# A nanobody against a deazaflavin-dependent oxidoreductase

A loop methionine stands out among the many arginines of this site on a nitroreductase family deazaflavin-dependent oxidoreductase from the Terrabacteria group. Every structure and every effect on binding described here is computed, not measured.

Target sequence: MDRSVADALHRSQVIDLTTTGRRTGEPRRVEIFLHELDGQLFISGMPSPRKRAWLRNVEADPHVVVHLKGGVQADVAALARAVDDPQERRPLIEAAAARWGRTDVDLMMEQSPLIVLAPAG

Starting nanobody: QVQLVESGGGMVQPGGSLRLSCAASGFSISEYDMSWVRRAPGKGPEWVSDIEYEDDETYYADSVKGRFTISRDNAKNTLYLQMNSLKPEDTALYYCVKEALFSLEPFDSWGQGTQVTVSS

Folding the sequences together gives this model.
Amino acid sequence: MDRSVADALHRSQVIDLTTTGRRTGEPRRVEIFLHELDGQLFISGMPSPRKRAWLRNVEADPHVVVHLKGGVQADVAALARAVDDPQERRPLIEAAAARWGRTDVDLMMEQSPLIVLAPAG
Amino acid sequence: QVQLVESGGGMVQPGGSLRLSCAASGFSISEYDMSWVRRAPGKGPEWVSDIEYEDDETYYADSVKGRFTISRDNAKNTLYLQMNSLKPEDTALYYCVKEALFSLEPFDSWGQGTQVTVSS
Repeated sequence: MDRSVADALHRSQVIDLTTTGRRTGEPRRVEIFLHELDGQLFISGMPSPRKRAWLRNVEADPHVVVHLKGGVQADVAALARAVDDPQERRPLIEAAAARWGRTDVDLMMEQSPLIVLAPAG
Repeated sequence: QVQLVESGGGMVQPGGSLRLSCAASGFSISEYDMSWVRRAPGKGPEWVSDIEYEDDETYYADSVKGRFTISRDNAKNTLYLQMNSLKPEDTALYYCVKEALFSLEPFDSWGQGTQVTVSS
């Protein structure tokens, strides 16, 4: 991976994420917020008892593409992993809550989506 | 340019009904998951309902199940929320949201919303 792309990737920013549709097998591209905390890339959202379509797609097929669309434009292949362990979840959920000005961290721990991303390159 | 314009809010007594509308422009609502989100005074945003683009499957927060119905009219490019048996705790500003936009910074990129006030 180009160094300028790697540097651009490791920032909290709006991106597009392409997942593989779990029912159709077709690429599904959504706009989403990429978080960065101490080198860890992750995606979360507000709490909901229902899983997001993009999360269900990731659980079926962990291969995703991150589309950088800011000053550096690039498509980055990555592996996504849903994070279920509370000890791994909490620091990431707290960071997302702080960014969004939310105080309902316990509900987010229970009901927010959370994936971590590992770039393939 | 993507725009979402919410309407249909108002004041109602407990037990009343309202139908919210969300007129979309700049994209086709038939191609995206659509959501209703609400924000009560002094609280953060709360997810209310989704409709999936692939199969029109609908989902609801437990607090609104059986009372609210999400739907869309693709020909009018409009999303709806039928709200029945309204309660004071439903008082909030209601927004329609395209896909995972509600994972972004709250409210900077959302529309004005439509106010629903339920009081006796």

Numbering runs sequentially along each chain, not by an antibody scheme. Residues belong to the nanobody unless marked as the target's. Each variant is made from, and compared with, the best design so far, called the incumbent.

## The arginine-facing surface and CDR3

D33→Y/D50→K/Y53→W makes the nanobody far less likely to bind, by the model. Y53 originally packs against and hydrogen-bonds to target R28, while D33 and D50 graze target A53 and R50, respectively. The variant cannot be placed reliably, but removing two acids and adding a lysine probably suits this basic surface poorly.

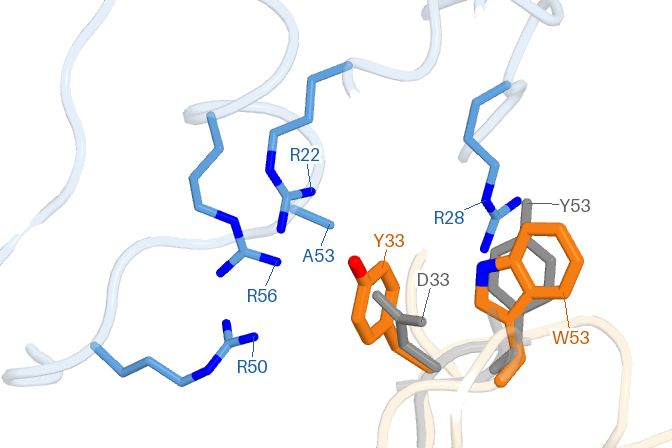
Y53→W and D33→Y laid onto the earlier pose, with old side chains gray, new ones orange and target R22, R28, R50, A53 and R56 blue. These views use one predicted model apiece and draw its polar contacts as dashes; some don't hold up in repeat predictions, and the text doesn't count them.

With L101→N/F102→Y/L104→G, the modelled interaction gets stronger, and this variant becomes the incumbent. Where L101 only brushed target E31, N101 hydrogen-bonds to its backbone and lies along target V30 to I32. Y102 keeps the aromatic contact with target M46 and R52, while G104 gives up leucine's packing. The pose shifts, and D33 and D50 gain salt bridges to target R50, so the benefit may be partly indirect.

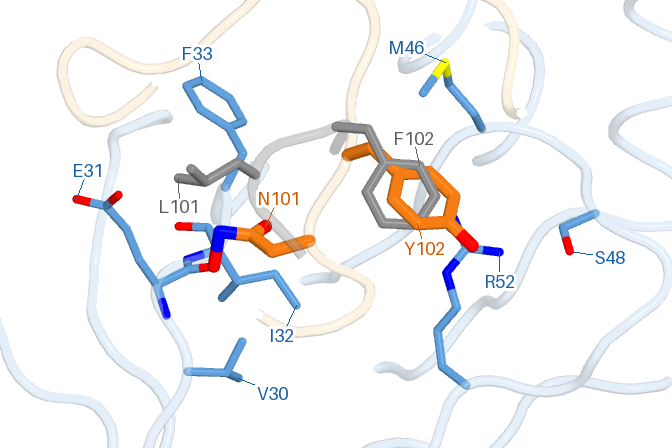
F102→Y and L101→N beside target V30, E31, I32, M46 and R52.

Y59→W/P106→E/D108→S strengthens the modelled interaction and is carried forward. W59 meets target R50 as tyrosine did, perhaps offering the flat guanidinium group a broader aromatic face. S108 removes a negative charge near target E31, and position 106 makes no lasting contact either way. Elsewhere, E105 gains a hydrogen bond to target W100.

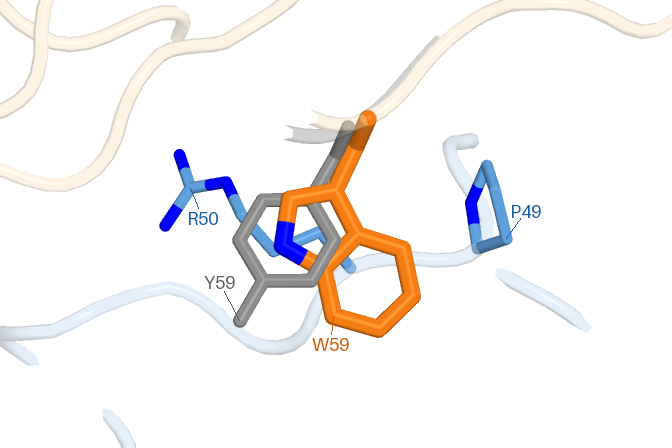
Y59→W next to target P49 and R50.

After W59→Y/A100→V/G104→L, the modelled interaction is much weaker. Y59 still meets target R50 and V100 adds packing on target M46, but L104 finds no steady partner. Y102 loses its packing and backbone hydrogen bond with target M46, suggesting that CDR3 settles differently.

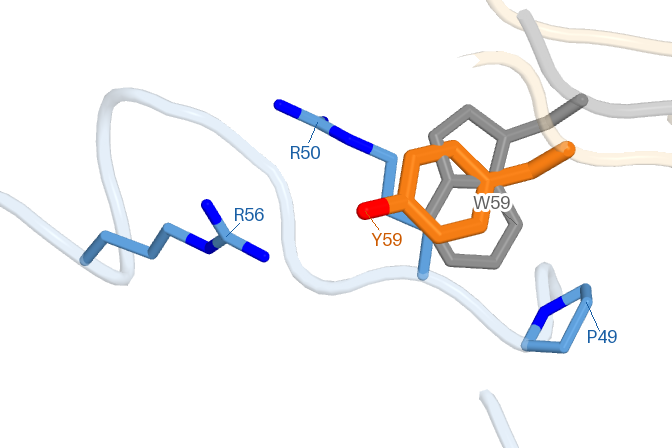
W59→Y with target P49, R50 and R56.

The model rates W59→D/E105→W/S109→N less likely to bind. D59 touches target R50 without forming a salt bridge, and position 109 stays marginal. W105 packs on target W100 and G101 but forfeits glutamate's salt bridge to target R99, which may be a poor exchange.

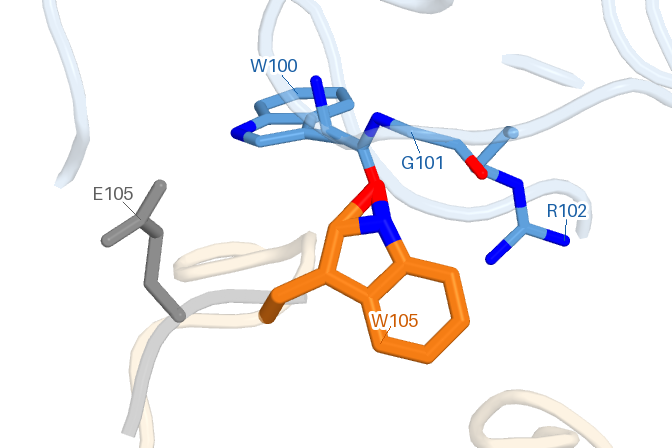
E105→W near target W100, G101 and R102, with the old binder laid onto the new pose.

D50→E/Y53→E/S103→Y weakens the modelled interaction. E53 pairs with target R28, and Y103 spreads over target G45, M46, W100 and R102. However, the longer acid at 50 loses its salt bridge to target R50, and E54 loses its own to target R22. An acid's reach may matter as much as its charge.

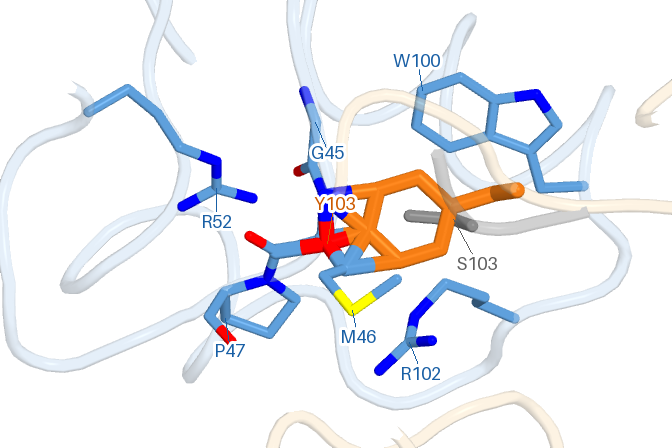
S103→Y among target G45, M46, W100 and R102.

## The target's strands and methionine loop

For E52→D/E99→R/F107→P, predicted binding is far less likely. In the incumbent, E52 pairs with target R56, E99 rests on target V30, and F107 covers target V14, E31 and I32. The variant has no dependable pose, so the shorter acid, added positive charge and lost ring all remain possible causes.

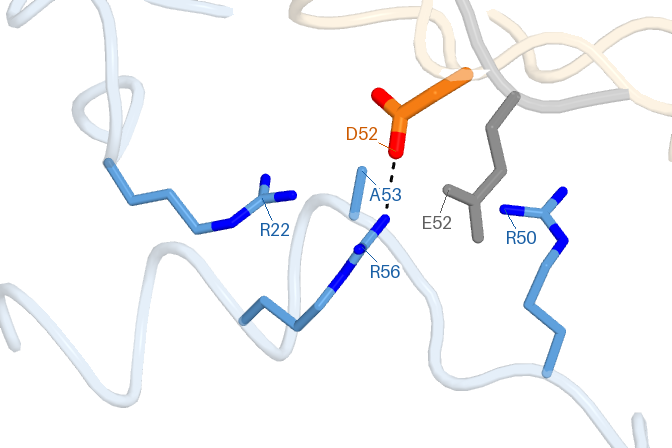
E52→D with target R22, R50, A53 and R56.

N101→V alone gives a weaker modelled interaction. Valine keeps the contact with target I32 but loses asparagine's packing on target W54 and hydrogen bond to target R52. Y102 and E105 also lose hydrogen bonds, suggesting that the amide helps hold this version of the loop.

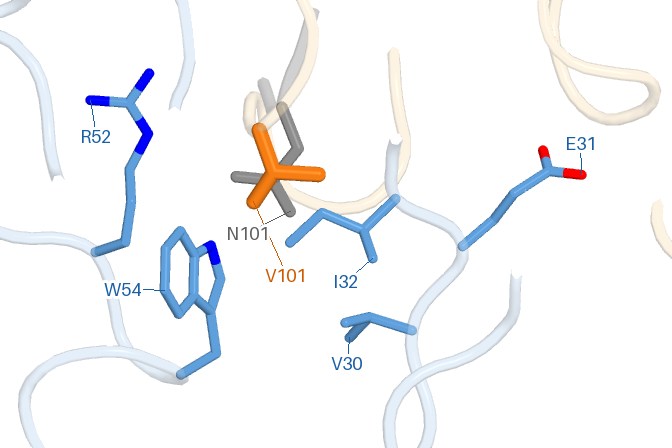
N101→V beside target I32, R52 and W54.

The single mutation A100→L makes binding more likely, by the model, and joins the incumbent. Leucine retains the backbone hydrogen bond to target R52 and adds packing against target M46 and R52, plausibly filling space that alanine leaves empty. Y102 moves from target M46 to target E31 and I32, so losing that tyrosine's methionine contact need not be costly.

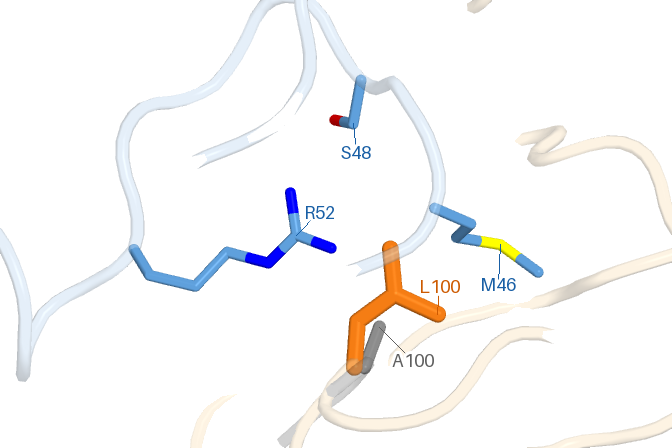
A100→L against target M46, S48 and R52.

Y32→F/Y53→T/L100→E leaves the modelled interaction much weaker, with no trustworthy pose. Y32 only skimmed target R28, whereas Y53 packed on it and L100 lay against target M46 and R52. Losing the ring at 53 and putting a charge beside methionine are both plausible costs.

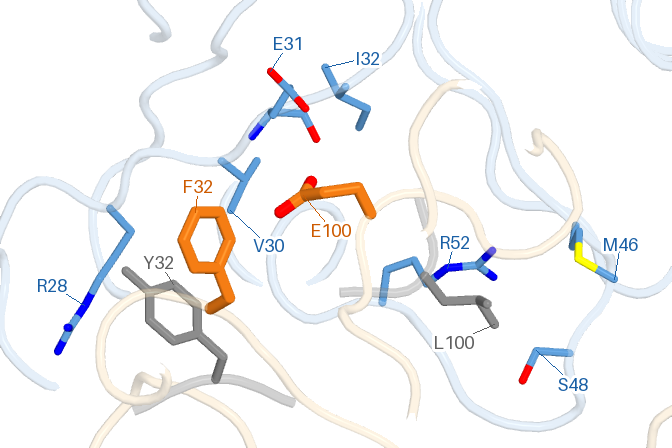
L100→E and Y32→F with target R28, M46 and R52.

## Around target R28 and R50

With Y53→R/W59→Y/S108→G, the nanobody is far less likely to bind in the model. R53 brings a like charge close to target R28, and G108 loses serine's hydrogen bond to target E31. Y59 still touches target R50, but D33 no longer pairs with that arginine. Repulsion and lost polar contacts probably add up.

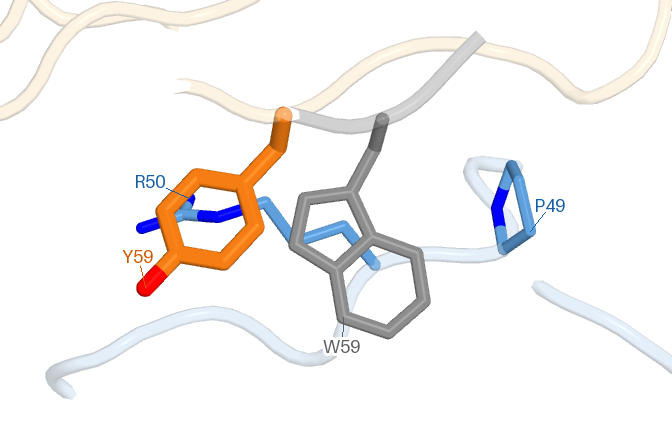
W59→Y beside target P49 and R50.

The modelled interaction gets much weaker with D33→R/G104→Y/E106→D. No reliable structure emerges, but R33 reverses a charge that paired with target R50. Tyrosine also adds bulk near target W100, and D106 shortens an acid that reached target R99.

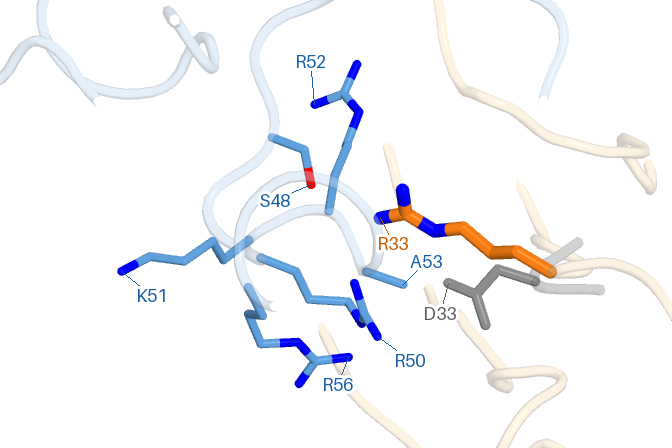
D33→R near target R50, K51, R52 and R56.

S35→K/D55→A/L100→F sharply weakens the modelled interaction. K35 finds no stable partner, A55 remains peripheral, and F100 merely grazes target R52 where leucine packed on target M46 and R52. The pose shifts and D33 loses target R50, perhaps because the ring or the added charge fits poorly.

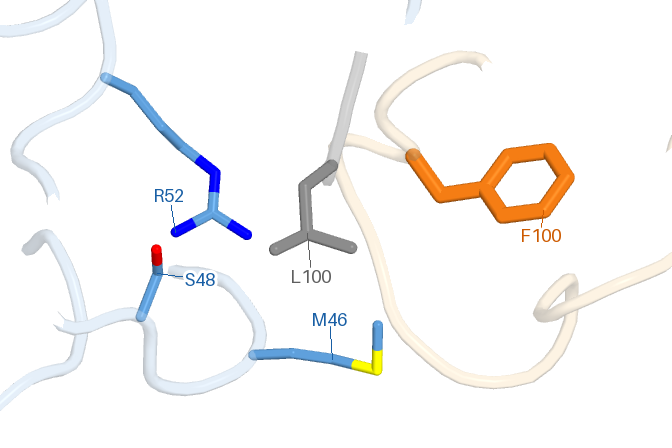
L100→F with target M46, S48 and R52.

## The CDR3 tip and target W100

By the model, S28→T/E99→D/S103→P is more likely to bind, and it becomes the incumbent. Position 28 stays off the interface, and D99 keeps the contact with target V30. P103 relinquishes most of serine's packing on target M46, W100 and R102, but Y102 takes over that patch and hydrogen-bonds to target R102. Proline may favor a loop shape that puts the tyrosine there, even though L100 and N101 lose hydrogen bonds.

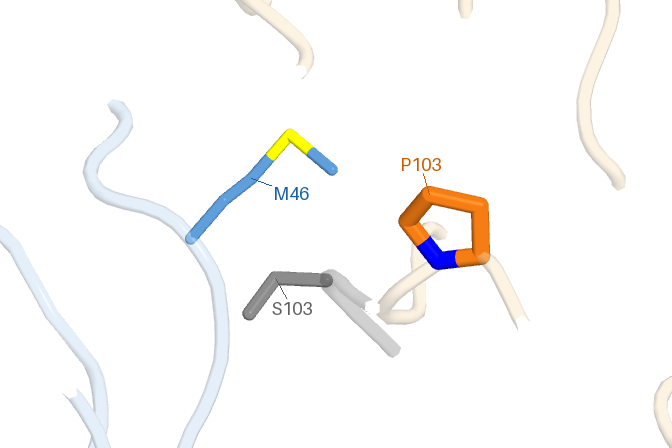
S103→P near target M46, with the old binder laid onto the new pose.

N101→V/G104→P/F107→T makes the modelled interaction stronger, and all three mutations are kept. V101 packs on target E31 instead of hydrogen-bonding to its backbone, T107 retains only that residue among phenylalanine's partners, and P104 has no steady contact. Meanwhile, P103 settles onto target F33 and W100, and E106 gains a salt bridge to target R99. Adjacent prolines may stiffen the loop usefully. N101→V was unfavorable alone, but by now asparagine's bond to target R52 is already gone, which may make it easier to replace.

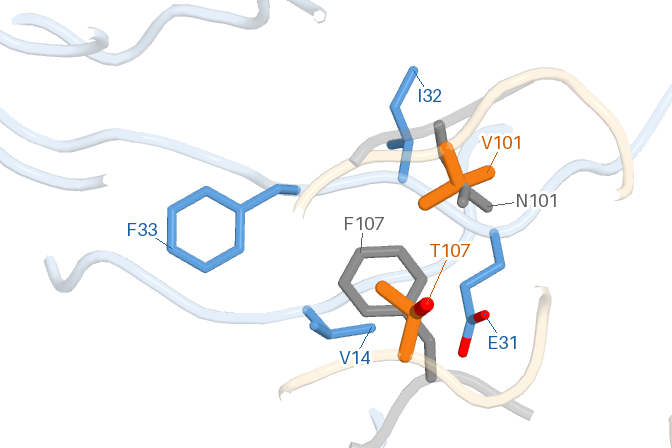
F107→T and N101→V along target V14, E31, I32 and F33.

With D33→E/L100→V/Y102→I, the modelled interaction is far weaker. E33 pairs with target R50 and R52, but the pose shifts. V100 hardly reaches target R52, I102 leaves the tyrosine's patch for target I32 and F33, and framework V37 and P45 lose their contacts with target M46 and R102. New salt bridges apparently cannot make up for these losses.

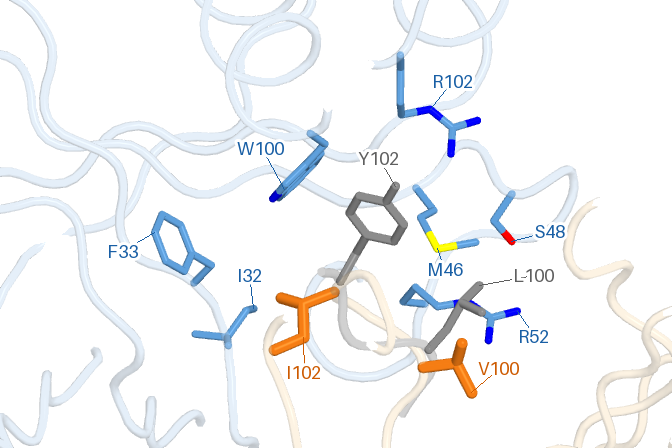
Y102→I and L100→V with target I32, F33, M46, R52, W100 and R102.

D55→S/L100→Y/Y102→P is much less likely to bind, according to the model. It removes an acid paired with target R23 and replaces both CDR3 side chains that pack on target M46. Without a credible pose, the contacts cannot show which loss matters most.

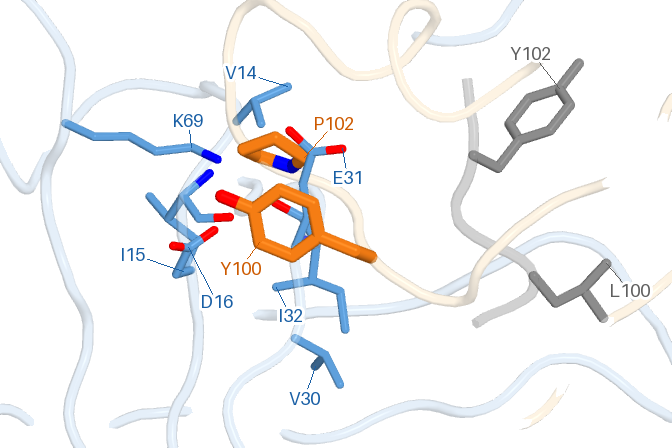
Y102→P and L100→Y laid onto the earlier pose, near target V14, V30, E31 and I32.

## The whole interface

The best design is the incumbent produced by N101→V/G104→P/F107→T. It has a confidently predicted interface and is far more likely to bind than the starting nanobody, by the model.

Final sequence: QVQLVESGGGMVQPGGSLRLSCAASGFTISEYDMSWVRRAPGKGPEWVSDIEYEDDETWYADSVKGRFTISRDNAKNTLYLQMNSLKPEDTALYYCVKDLVYPPEETSSWGQGTQVTVSS

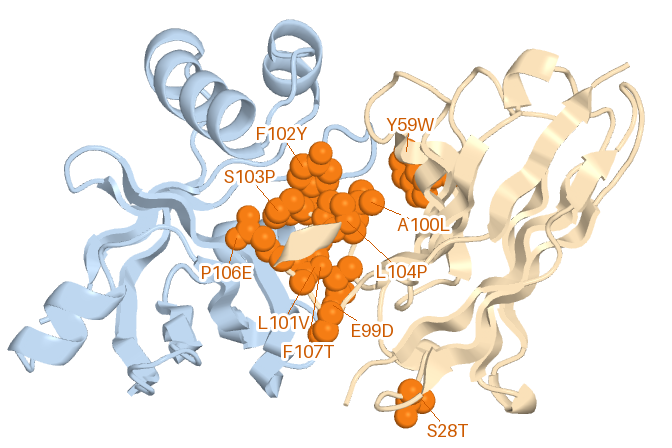
The final complex, with the target pale blue, the nanobody pale orange and side chains that differ from the start as orange spheres.

The predictions favor acids and aromatic rings facing the target's arginines. D33, D50 and W59 meet target R50, Y53 meets target R28, and E54, D55 and E106 pair with target R22, R23 and R99, respectively. Target M46 is best served by framework V37, a leucine at 100 and a tyrosine at 102 that also reaches target W100 and R102. Of the gains, only the leucine's is isolated by a single mutation. Prolines at 103 and 104 suit the final loop, while S108 and S109 supply hydrogen bonds to target E31.

The predictions disfavor added lysine or arginine, longer acids at 33 or 50, and replacement of Y53, W59, L100 or Y102, although each of these warnings comes from variants carrying several mutations.